A binder for this site on an actinomycete polyketide cyclase has two kinds of chemistry to satisfy. A helical patch presents aromatic and aliphatic side chains, while the neighboring strands and loops mix hydrophobic groups with acids and exposed backbone. Covering greasy surface is generally favorable, but a polar group that loses its water needs a new partner.

The target sequence is: MWTFEHSVETPAEPAAIWRLYTDVSRWPTWNNAVEQVRLNGPFTAGATGELTPTGQEPLPLRIADATENTGYVSETEIADTVTLRLVNTLTALPNGRTRITHRAELVGPAADHFGHSFGPALTAGIPRSVETLAALAERED

The starting binder is an antibody Fv: VH: QVQLVQSGAEVKKPGASVKVSCKASGYLAILFYMHWVRQAPGQGLEWIGEFNGVLGEINYNEKFKSKATMTVDTSTNTAYMELSSLRSEDTAVYYCASRDSVRDYRALRYWGQGTLVTVSS VL: DIQMTQSPSSLSASVGDRVTITCSASSSVDYVYWYQQKPGKAPKLLIYDTSNLASGVPSRFSGSGSGTDYTFTISSLQPEDIATYYCQQGDSYPWTFGQGTKVEIK

A model of the two together, with the target as the first chain:
Amino acid sequence: MWTFEHSVETPAEPAAIWRLYTDVSRWPTWNNAVEQVRLNGPFTAGATGELTPTGQEPLPLRIADATENTGYVSETEIADTVTLRLVNTLTALPNGRTRITHRAELVGPAADHFGHSFGPALTAGIPRSVETLAALAERED
Amino acid sequence: QVQLVQSGAEVKKPGASVKVSCKASGYLAILFYMHWVRQAPGQGLEWIGEFNGVLGEINYNEKFKSKATMTVDTSTNTAYMELSSLRSEDTAVYYCASRDSVRDYRALRYWGQGTLVTVSS
Amino acid sequence: DIQMTQSPSSLSASVGDRVTITCSASSSVDYVYWYQQKPGKAPKLLIYDTSNLASGVPSRFSGSGSGTDYTFTISSLQPEDIATYYCQQGDSYPWTFGQGTKVEIK
């Protein structure tokens, strides 16, 4: 399993970040790798839909887990036998701050080889997207 | 928009080698499954092989297995095909083409403009 | 290797005519793909999975068939349809194309 993660700390509360996660129409405003997201229902475990990466065809999307104000796991089929899992978590810190951690996991029979070949390019935008998400959450309460 | 832009035409002598480049613009997934196809003057399309970057496998048409070498450089979003021991019958237009990573994976959806390789003494 | 044999090798028809091209596989395949190639240009995908139109392809183009016998149809030939058409299989390596069908206007 190939993985990458990045964390930032923000004065924004977990609920502010959670509202940005659950409004999937707003994902492109903080994640420039995403052009569009459509869900076939509410943002809850088991929800399915499509994620359109910037400049690409739509890909199957599934919300594998969603826990209010705590985080979610999404799964996107990105190639034969390779699934991108995004494990995005919010940790309330003692000082009143929140740690946002976005973790990419490549899973499937080809994931190790695929990850070494394409993983760095695939995940290069995660640090900036987490920082943008944090800044957006700060402006919006 | 997805584009595959190939290197310019080459004129080579018999016995030489040539390396054709195919630069992808748009998105990373276009490099996952890169194919090469050739077309000799006045002839049809002939499949050379597939670079499967997802599995780390290269599937050559047996006819070209000792002739062609395919590589992909993800840092520059460029695929390459090197042809060795060129003969006059290797004169052709060489295309790179890519398939959808999840859908229509047996279809060559995106094509480069072609690179003419002329082998003459 | 699966050989793909197209018929006819060339044809000439009038604007508005229905044009039919056949493609026979030497052994059964699940799907066939059709490409249009204009002189000096790269091939363009028209039909995938036997019968589905690629994005942006006019509805006058269609495909059908199964097993070893496949058909490509232009319901009403237009001047811009002058090209060579190829069928292709990707069921087994090596991938193979038909020899092509050249379509001209009378």

HC and LC denote the antibody's heavy and light chains, each numbered sequentially. All structures and outcomes here come from computation, with no affinity ever measured.

The starting design, which serves as the first lead, binds through its HC in the model. CDR-H1 and CDR-H2 cover the helical patch, CDR-H1 also reaches the target's G55–Q56 loop, and CDR-H3 meets target L59 and the stretch from E77 to D80.

## Step 1: HC 53 and 102

With HC G53→Q + V102→G, the binder is predicted to bind about as before. HC Q53 keeps the backbone hydrogen bond to target H113 and adds packing on F118. HC G102 trades valine's packing on target L59, E77 and I78 for a backbone hydrogen bond with I78, while HC T74 loses its bond to target S117. Gains and losses may cancel, and the lead is unchanged.

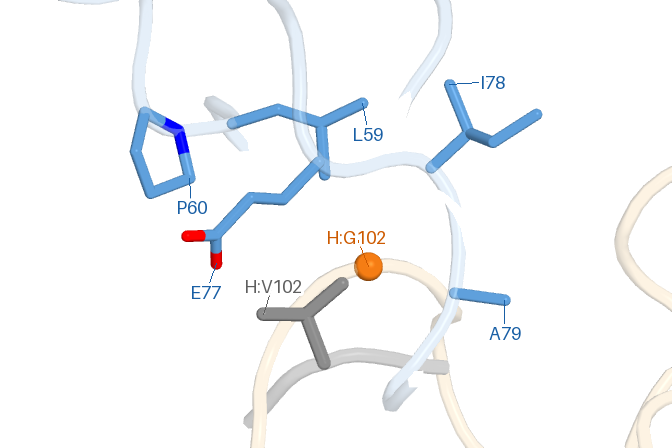
HC V102→G near target L59, E77 and I78, with the old side chain gray, the new one orange and target residues blue. In every panel, a dashed line is a polar contact in that particular model; a bond that most other predictions lack is treated as absent in the text.

## Step 2: HC 54 and 101

For predicted binding, HC V54→A + S101→D is highly detrimental. In the current lead, HC V54 packs against target A79 and F114, and HC S101 hydrogen-bonds to the backbone of target I78. The variant has no reliable pose, but alanine would cover less hydrophobic surface, and aspartate would bring negative charge toward an acidic stretch. Neither is kept.

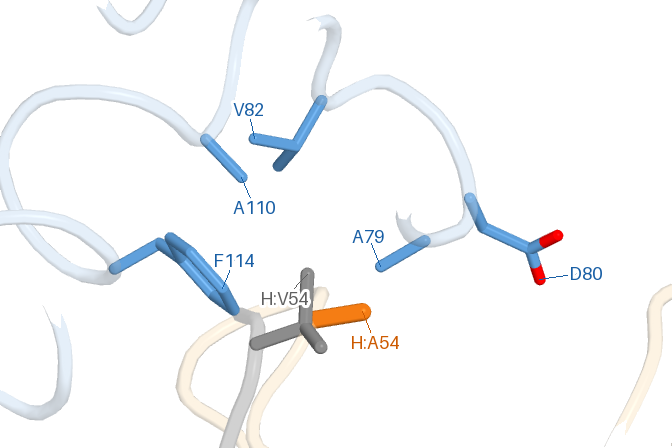
HC V54→A laid onto the earlier design's pose, near target A79, V82 and F114.

## Step 3: HC 31 and 55

The HC L31→F + L55→Q variant roughly keeps its predicted affinity. Phenylalanine turns a glancing contact with target F118 into real packing, and HC V102 picks up target A79. HC Q55, like the leucine before it, only grazes target T81, A110 and H113. The extra packing brings no evident benefit, so the lead stays.

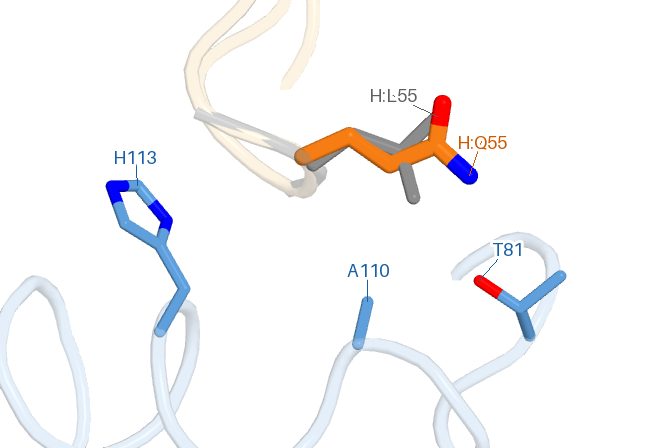
HC L55→Q beside target T81, A110 and H113.

## Step 4: HC 32 and 102

The HC F32→L + V102→S form is expected to grip the target less tightly, and is dropped. HC F32 normally lies against target A79, F114 and F118, and HC V102 against L59, E77 and I78. The new pose is uncertain. Since glycine at HC 102 is tolerated in step 1, the missing aromatic ring is the likelier cause.

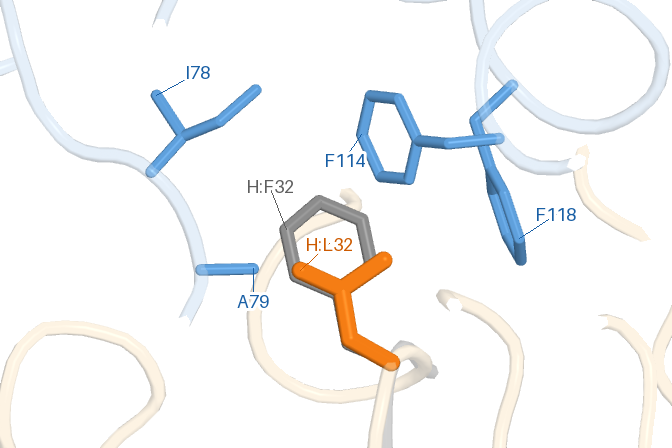
HC F32→L near target A79, F114 and F118.

## Step 5: HC 32 and 54

Given HC F32→L + V54→T, the binder is predicted to bind less readily, and the lead holds. Both original side chains rest on target A79 and F114. No dependable pose emerges, but leucine lacks a flat aromatic face and threonine would put a hydroxyl on greasy surface. F32→L has now appeared in two setbacks, though never alone.

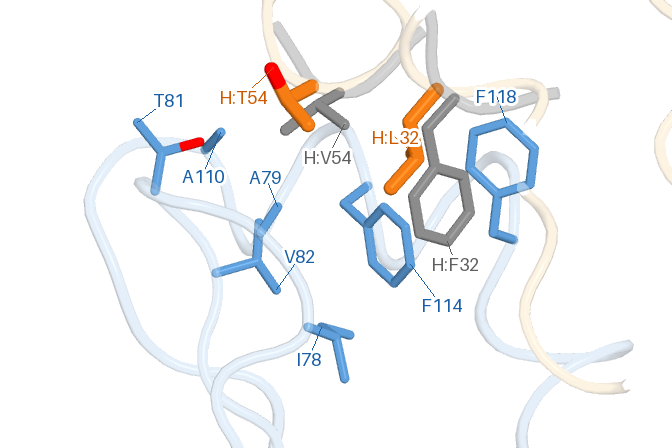
HC F32→L + V54→T near target A79, V82, F114 and F118.

## Step 6: HC 55 and 56

As far as modelled binding goes, HC L55→Y + G56→R is neutral. Tyrosine turns a marginal contact into a hydrogen bond with target T81. Arginine replaces glycine's backbone bond to target H113 with packing on that residue and a bond to S117. HC S101 gains a backbone bond with target D80, but HC Y27, G53 and V54 each lose a contact. This apparently even trade is not adopted.

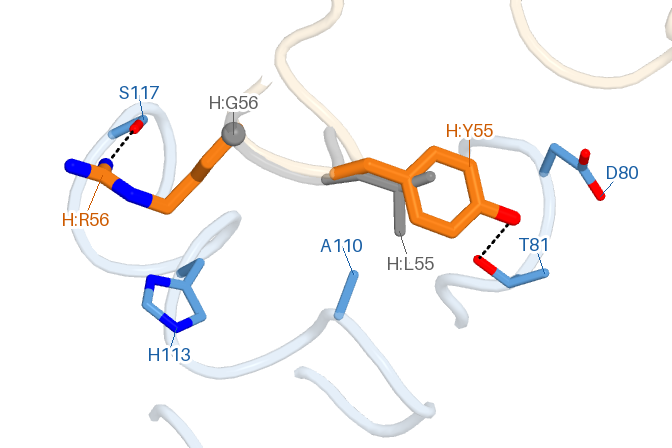
HC L55→Y + G56→R near target T81, H113 and S117.

## Step 7: HC 56 and 103

The HC G56→E + R103→L variant loses a great deal of predicted affinity and is discarded. In the current lead, HC G56 bonds through its backbone to target H113, and HC R103 brushes target E50 and P58. Without a trustworthy pose the cause is unclear, although both substitutions make the binder more negative against a site rich in acids.

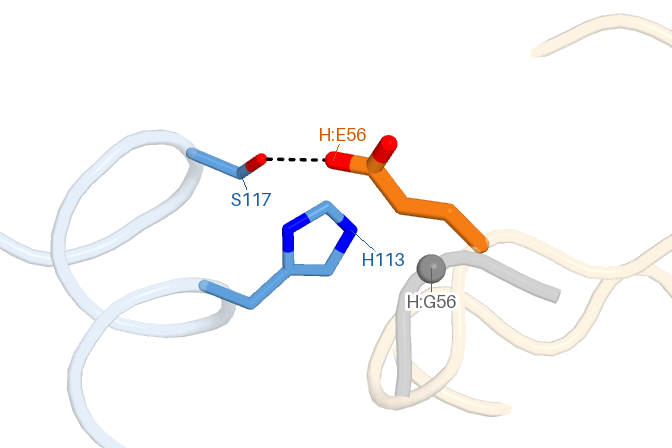
HC G56→E near target H113 and S117.

## Step 8: HC 27 and 55

The HC Y27→T + L55→I form grips more tightly in the prediction and becomes the current lead. Where tyrosine lay across target G55 and Q56, threonine both packs on Q56 and hydrogen-bonds to it. HC V2, A29 and L31 also settle onto target G55, Q56 and F118, respectively. HC I55 remains peripheral, so a closer fit around the small, polar threonine is a plausible explanation, though neither substitution is tested alone.

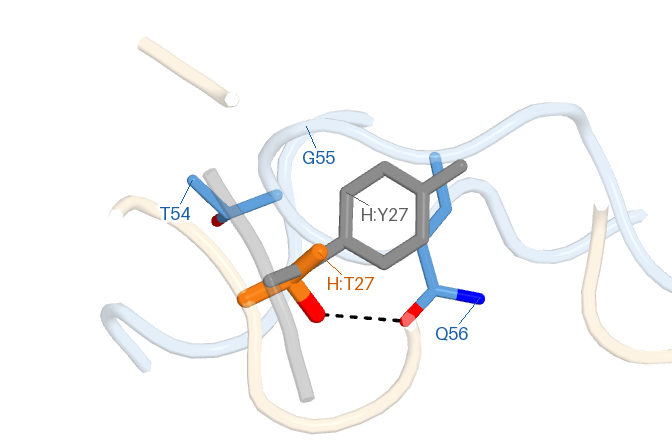
HC Y27→T beside target T54, G55 and Q56.

## Step 9: HC 28, 31, 53 and 54

With HC L28→F + L31→Y + G53→R + V54→Y, the binder is expected to bind far less readily, and all four are rejected. The original HC L28 and L31 pack on target F118, HC G53 and V54 bond to H113 through their backbones, and V54 also covers target A79 and F114. Enlarging all four may overcrowd the patch, but no convincing pose is available to show it.

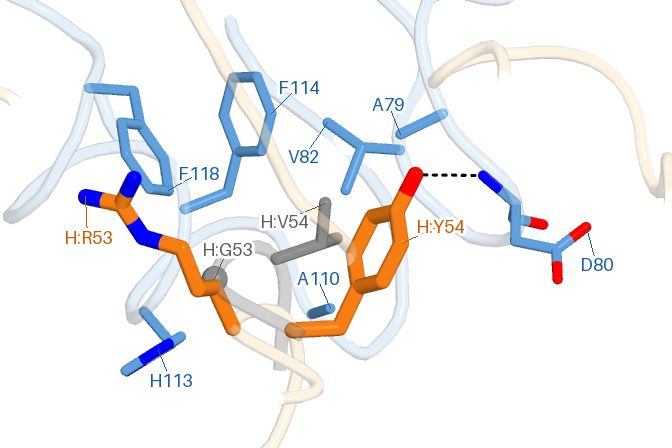
HC G53→R + V54→Y near target A79, H113, F114 and F118.

## Step 10: HC 105

For computed binding, HC Y105→K is beneficial, and it joins the current lead. The CDR-H3 tyrosine has no steady target contact, whereas lysine packs against target D80 and forms a salt bridge with it, adding to the one from HC R99. HC V102 loses its packing on target A79. This lone substitution earns the credit, most likely by supplying a second positive partner for the acid.

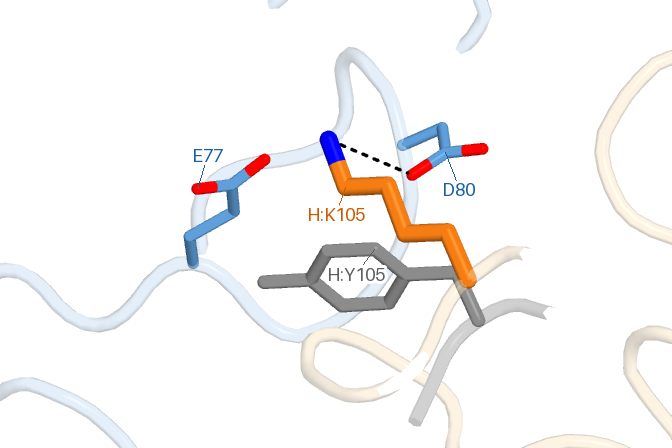
HC Y105→K near target E77 and D80.

## Step 11: HC 28, 32, 55 and 99

The HC L28→G + F32→H + I55→Y + R99→K variant suffers a large loss of predicted affinity and goes no further. Its pose is unresolved. Glycine removes the side chain covering target F118, A121 and L122, histidine makes a hydrophobic contact more polar, and lysine may not reproduce arginine's bridge to target D80. These seem likelier causes than the peripheral tyrosine, which is tolerated in step 6.

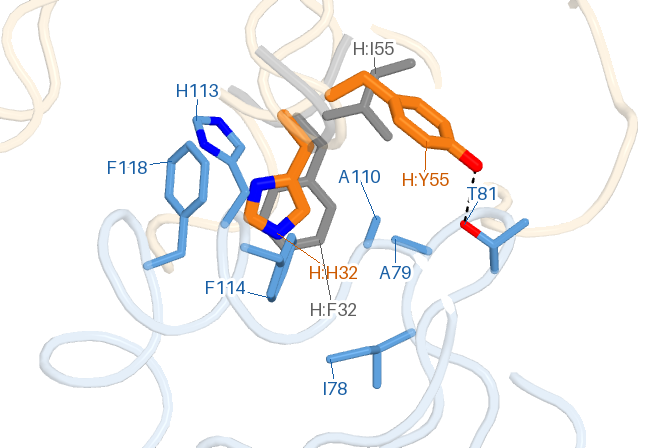
HC F32→H + I55→Y near target A79, H113, F114 and F118.

## Step 12: HC 26 and 28

The HC G26→L + L28→T form is modelled to grip about as tightly as the current lead, which stays. HC 26 shifts from grazing target T54 to grazing G55. HC T28 retains target F118 and A121 but lets go of L122, which HC F32 now reaches. The neighbor may be compensating for the shorter side chain.

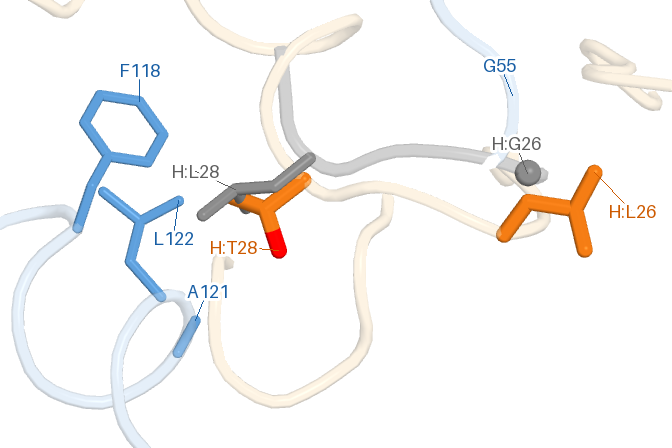
HC G26→L + L28→T near target G55, F118, A121 and L122.

## Step 13: HC 56

Carrying HC G56→F, the binder is predicted to bind less readily, so glycine stays. The ring packs on target H113 and S117, but the backbone bonds from HC 56 and G53 to H113 disappear, as does HC A29's packing on target Q56. Step 6 loses the same two bonds without a net penalty, so they cannot be the whole story. Unlike arginine, phenylalanine offers S117 no hydrogen bond in return.

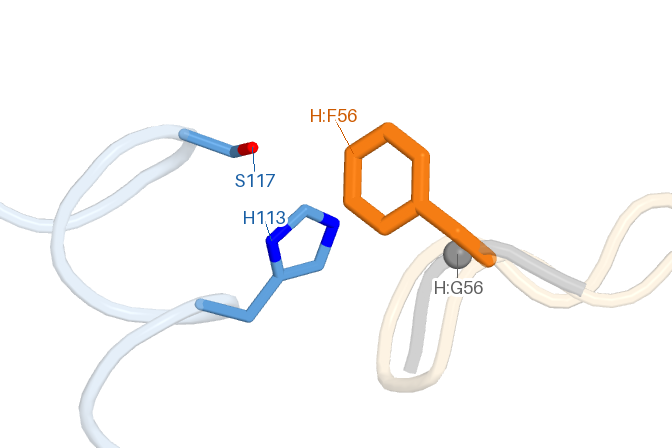
HC G56→F beside target H113 and S117.

## Step 14: HC 26, 28, 30 and 100

In the prediction, HC G26→L + L28→T + I30→P + D100→E is beneficial, and all four enter the current lead. HC L26 only skims target G55, while HC T28 keeps all of leucine's partners, L122 included. HC V2 gains a backbone bond with target G55, HC T74 packs on S117, and a backbone bond to H113 passes from HC G56 to V54.

The first two substitutions are neutral in step 12, which points to the added pair or to the combination. HC P30, like isoleucine, makes no steady contact, but may stiffen CDR-H1. HC E100 packs on target E57, which aspartate barely reached, despite their matching charges. The contacts do not settle which matters.

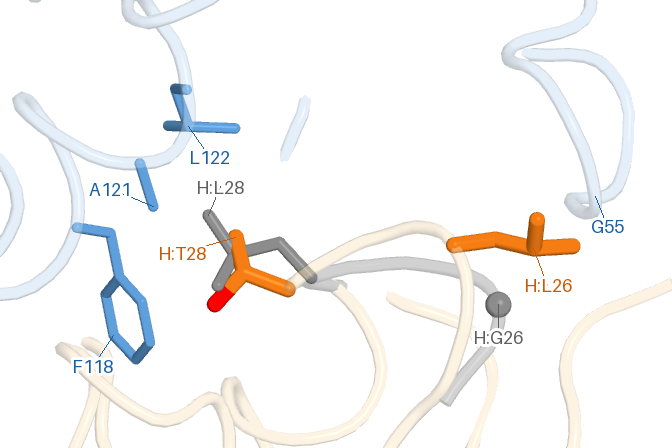
HC G26→L + L28→T beside target G55, F118, A121 and L122.

## Step 15: HC 27 and 105

The HC T27→L + K105→E variant loses predicted affinity and is set aside. Leucine packs on target G55 and Q56 but cannot make threonine's hydrogen bond. Glutamate gives up the salt bridge to target D80, which also loses a bond from HC Y33 and now has the acidic HC D104 nearby. HC T28 slips off target L122. A new backbone bond from HC S101 to D80 apparently cannot cover these losses.

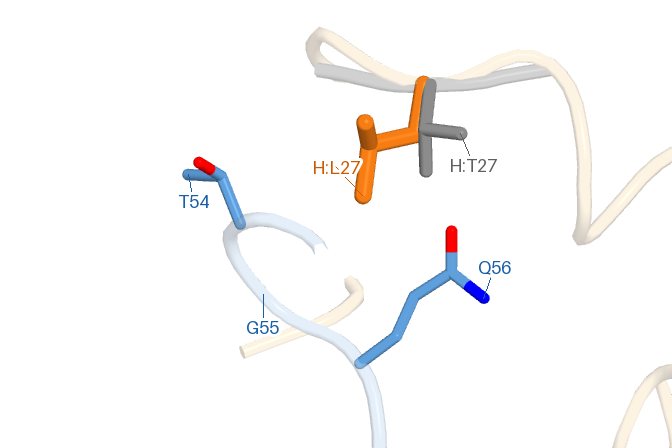
HC T27→L beside target T54, G55 and Q56.

## Step 16: HC 53 and 100

The HC G53→F + E100→K form is expected to grip far less tightly, leaving the lead in place. Phenylalanine packs on target F118, which glycine only brushed. Lysine still packs on target E57 and removes the like-charge pairing, but forms no salt bridge. HC T28 loses target A121 and L122, and HC Y33 loses a bond to D80. The new ring may be displacing CDR-H1, though the lysine could also contribute.

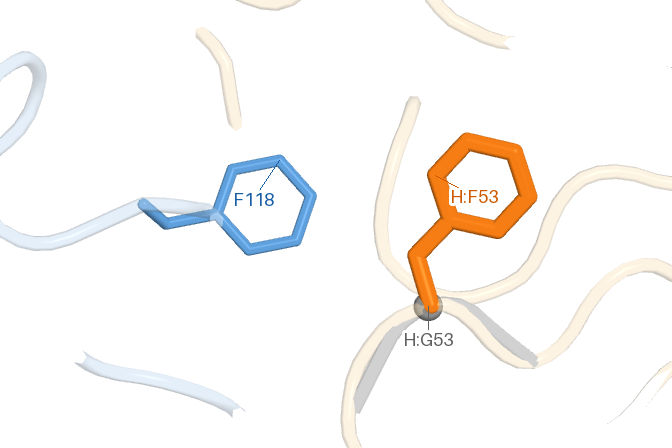
HC G53→F beside target F118.

## What this target wants

The best design is the lead from step 14, with a confidently modelled interface and much stronger predicted binding than the start. It carries HC G26→L + Y27→T + L28→T + I30→P + L55→I + D100→E + Y105→K, and its LC is unchanged.

Its sequence is: VH: QVQLVQSGAEVKKPGASVKVSCKASLTTAPLFYMHWVRQAPGQGLEWIGEFNGVIGEINYNEKFKSKATMTVDTSTNTAYMELSSLRSEDTAVYYCASRESVRDKRALRYWGQGTLVTVSS VL: DIQMTQSPSSLSASVGDRVTITCSASSSVDYVYWYQQKPGKAPKLLIYDTSNLASGVPSRFSGSGSGTDYTFTISSLQPEDIATYYCQQGDSYPWTFGQGTKVEIK

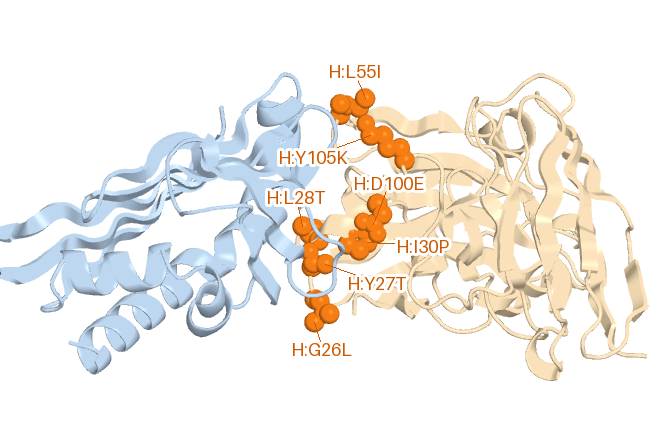
The final complex, with the target pale blue, the binder pale orange and the side chains that differ from the start as orange spheres.

On the hydrophobic patch around target F114 and F118, the predictions favor an aromatic ring at HC 32 and a compact valine at HC 54, with leucine or threonine at HC 28. At target Q56, they favor a small hydrogen-bonding side chain such as HC T27. Target D80 is best served by positive partners, HC R99 and K105, with HC Y33 adding hydrogen bonds. HC S101 and V102 hold the strand at target I78, and HC R103 pairs with target E50. HC 55 accepts varied chemistry.

The predictions argue against acids near target D80, phenylalanine at HC 56, and stripping or overcrowding the hydrophobic patch. Most of this evidence comes from combined substitutions, and charge matching has its limits, since the best design keeps HC E100 beside target E57. An added contact is worth pursuing mainly when the surrounding ones survive it.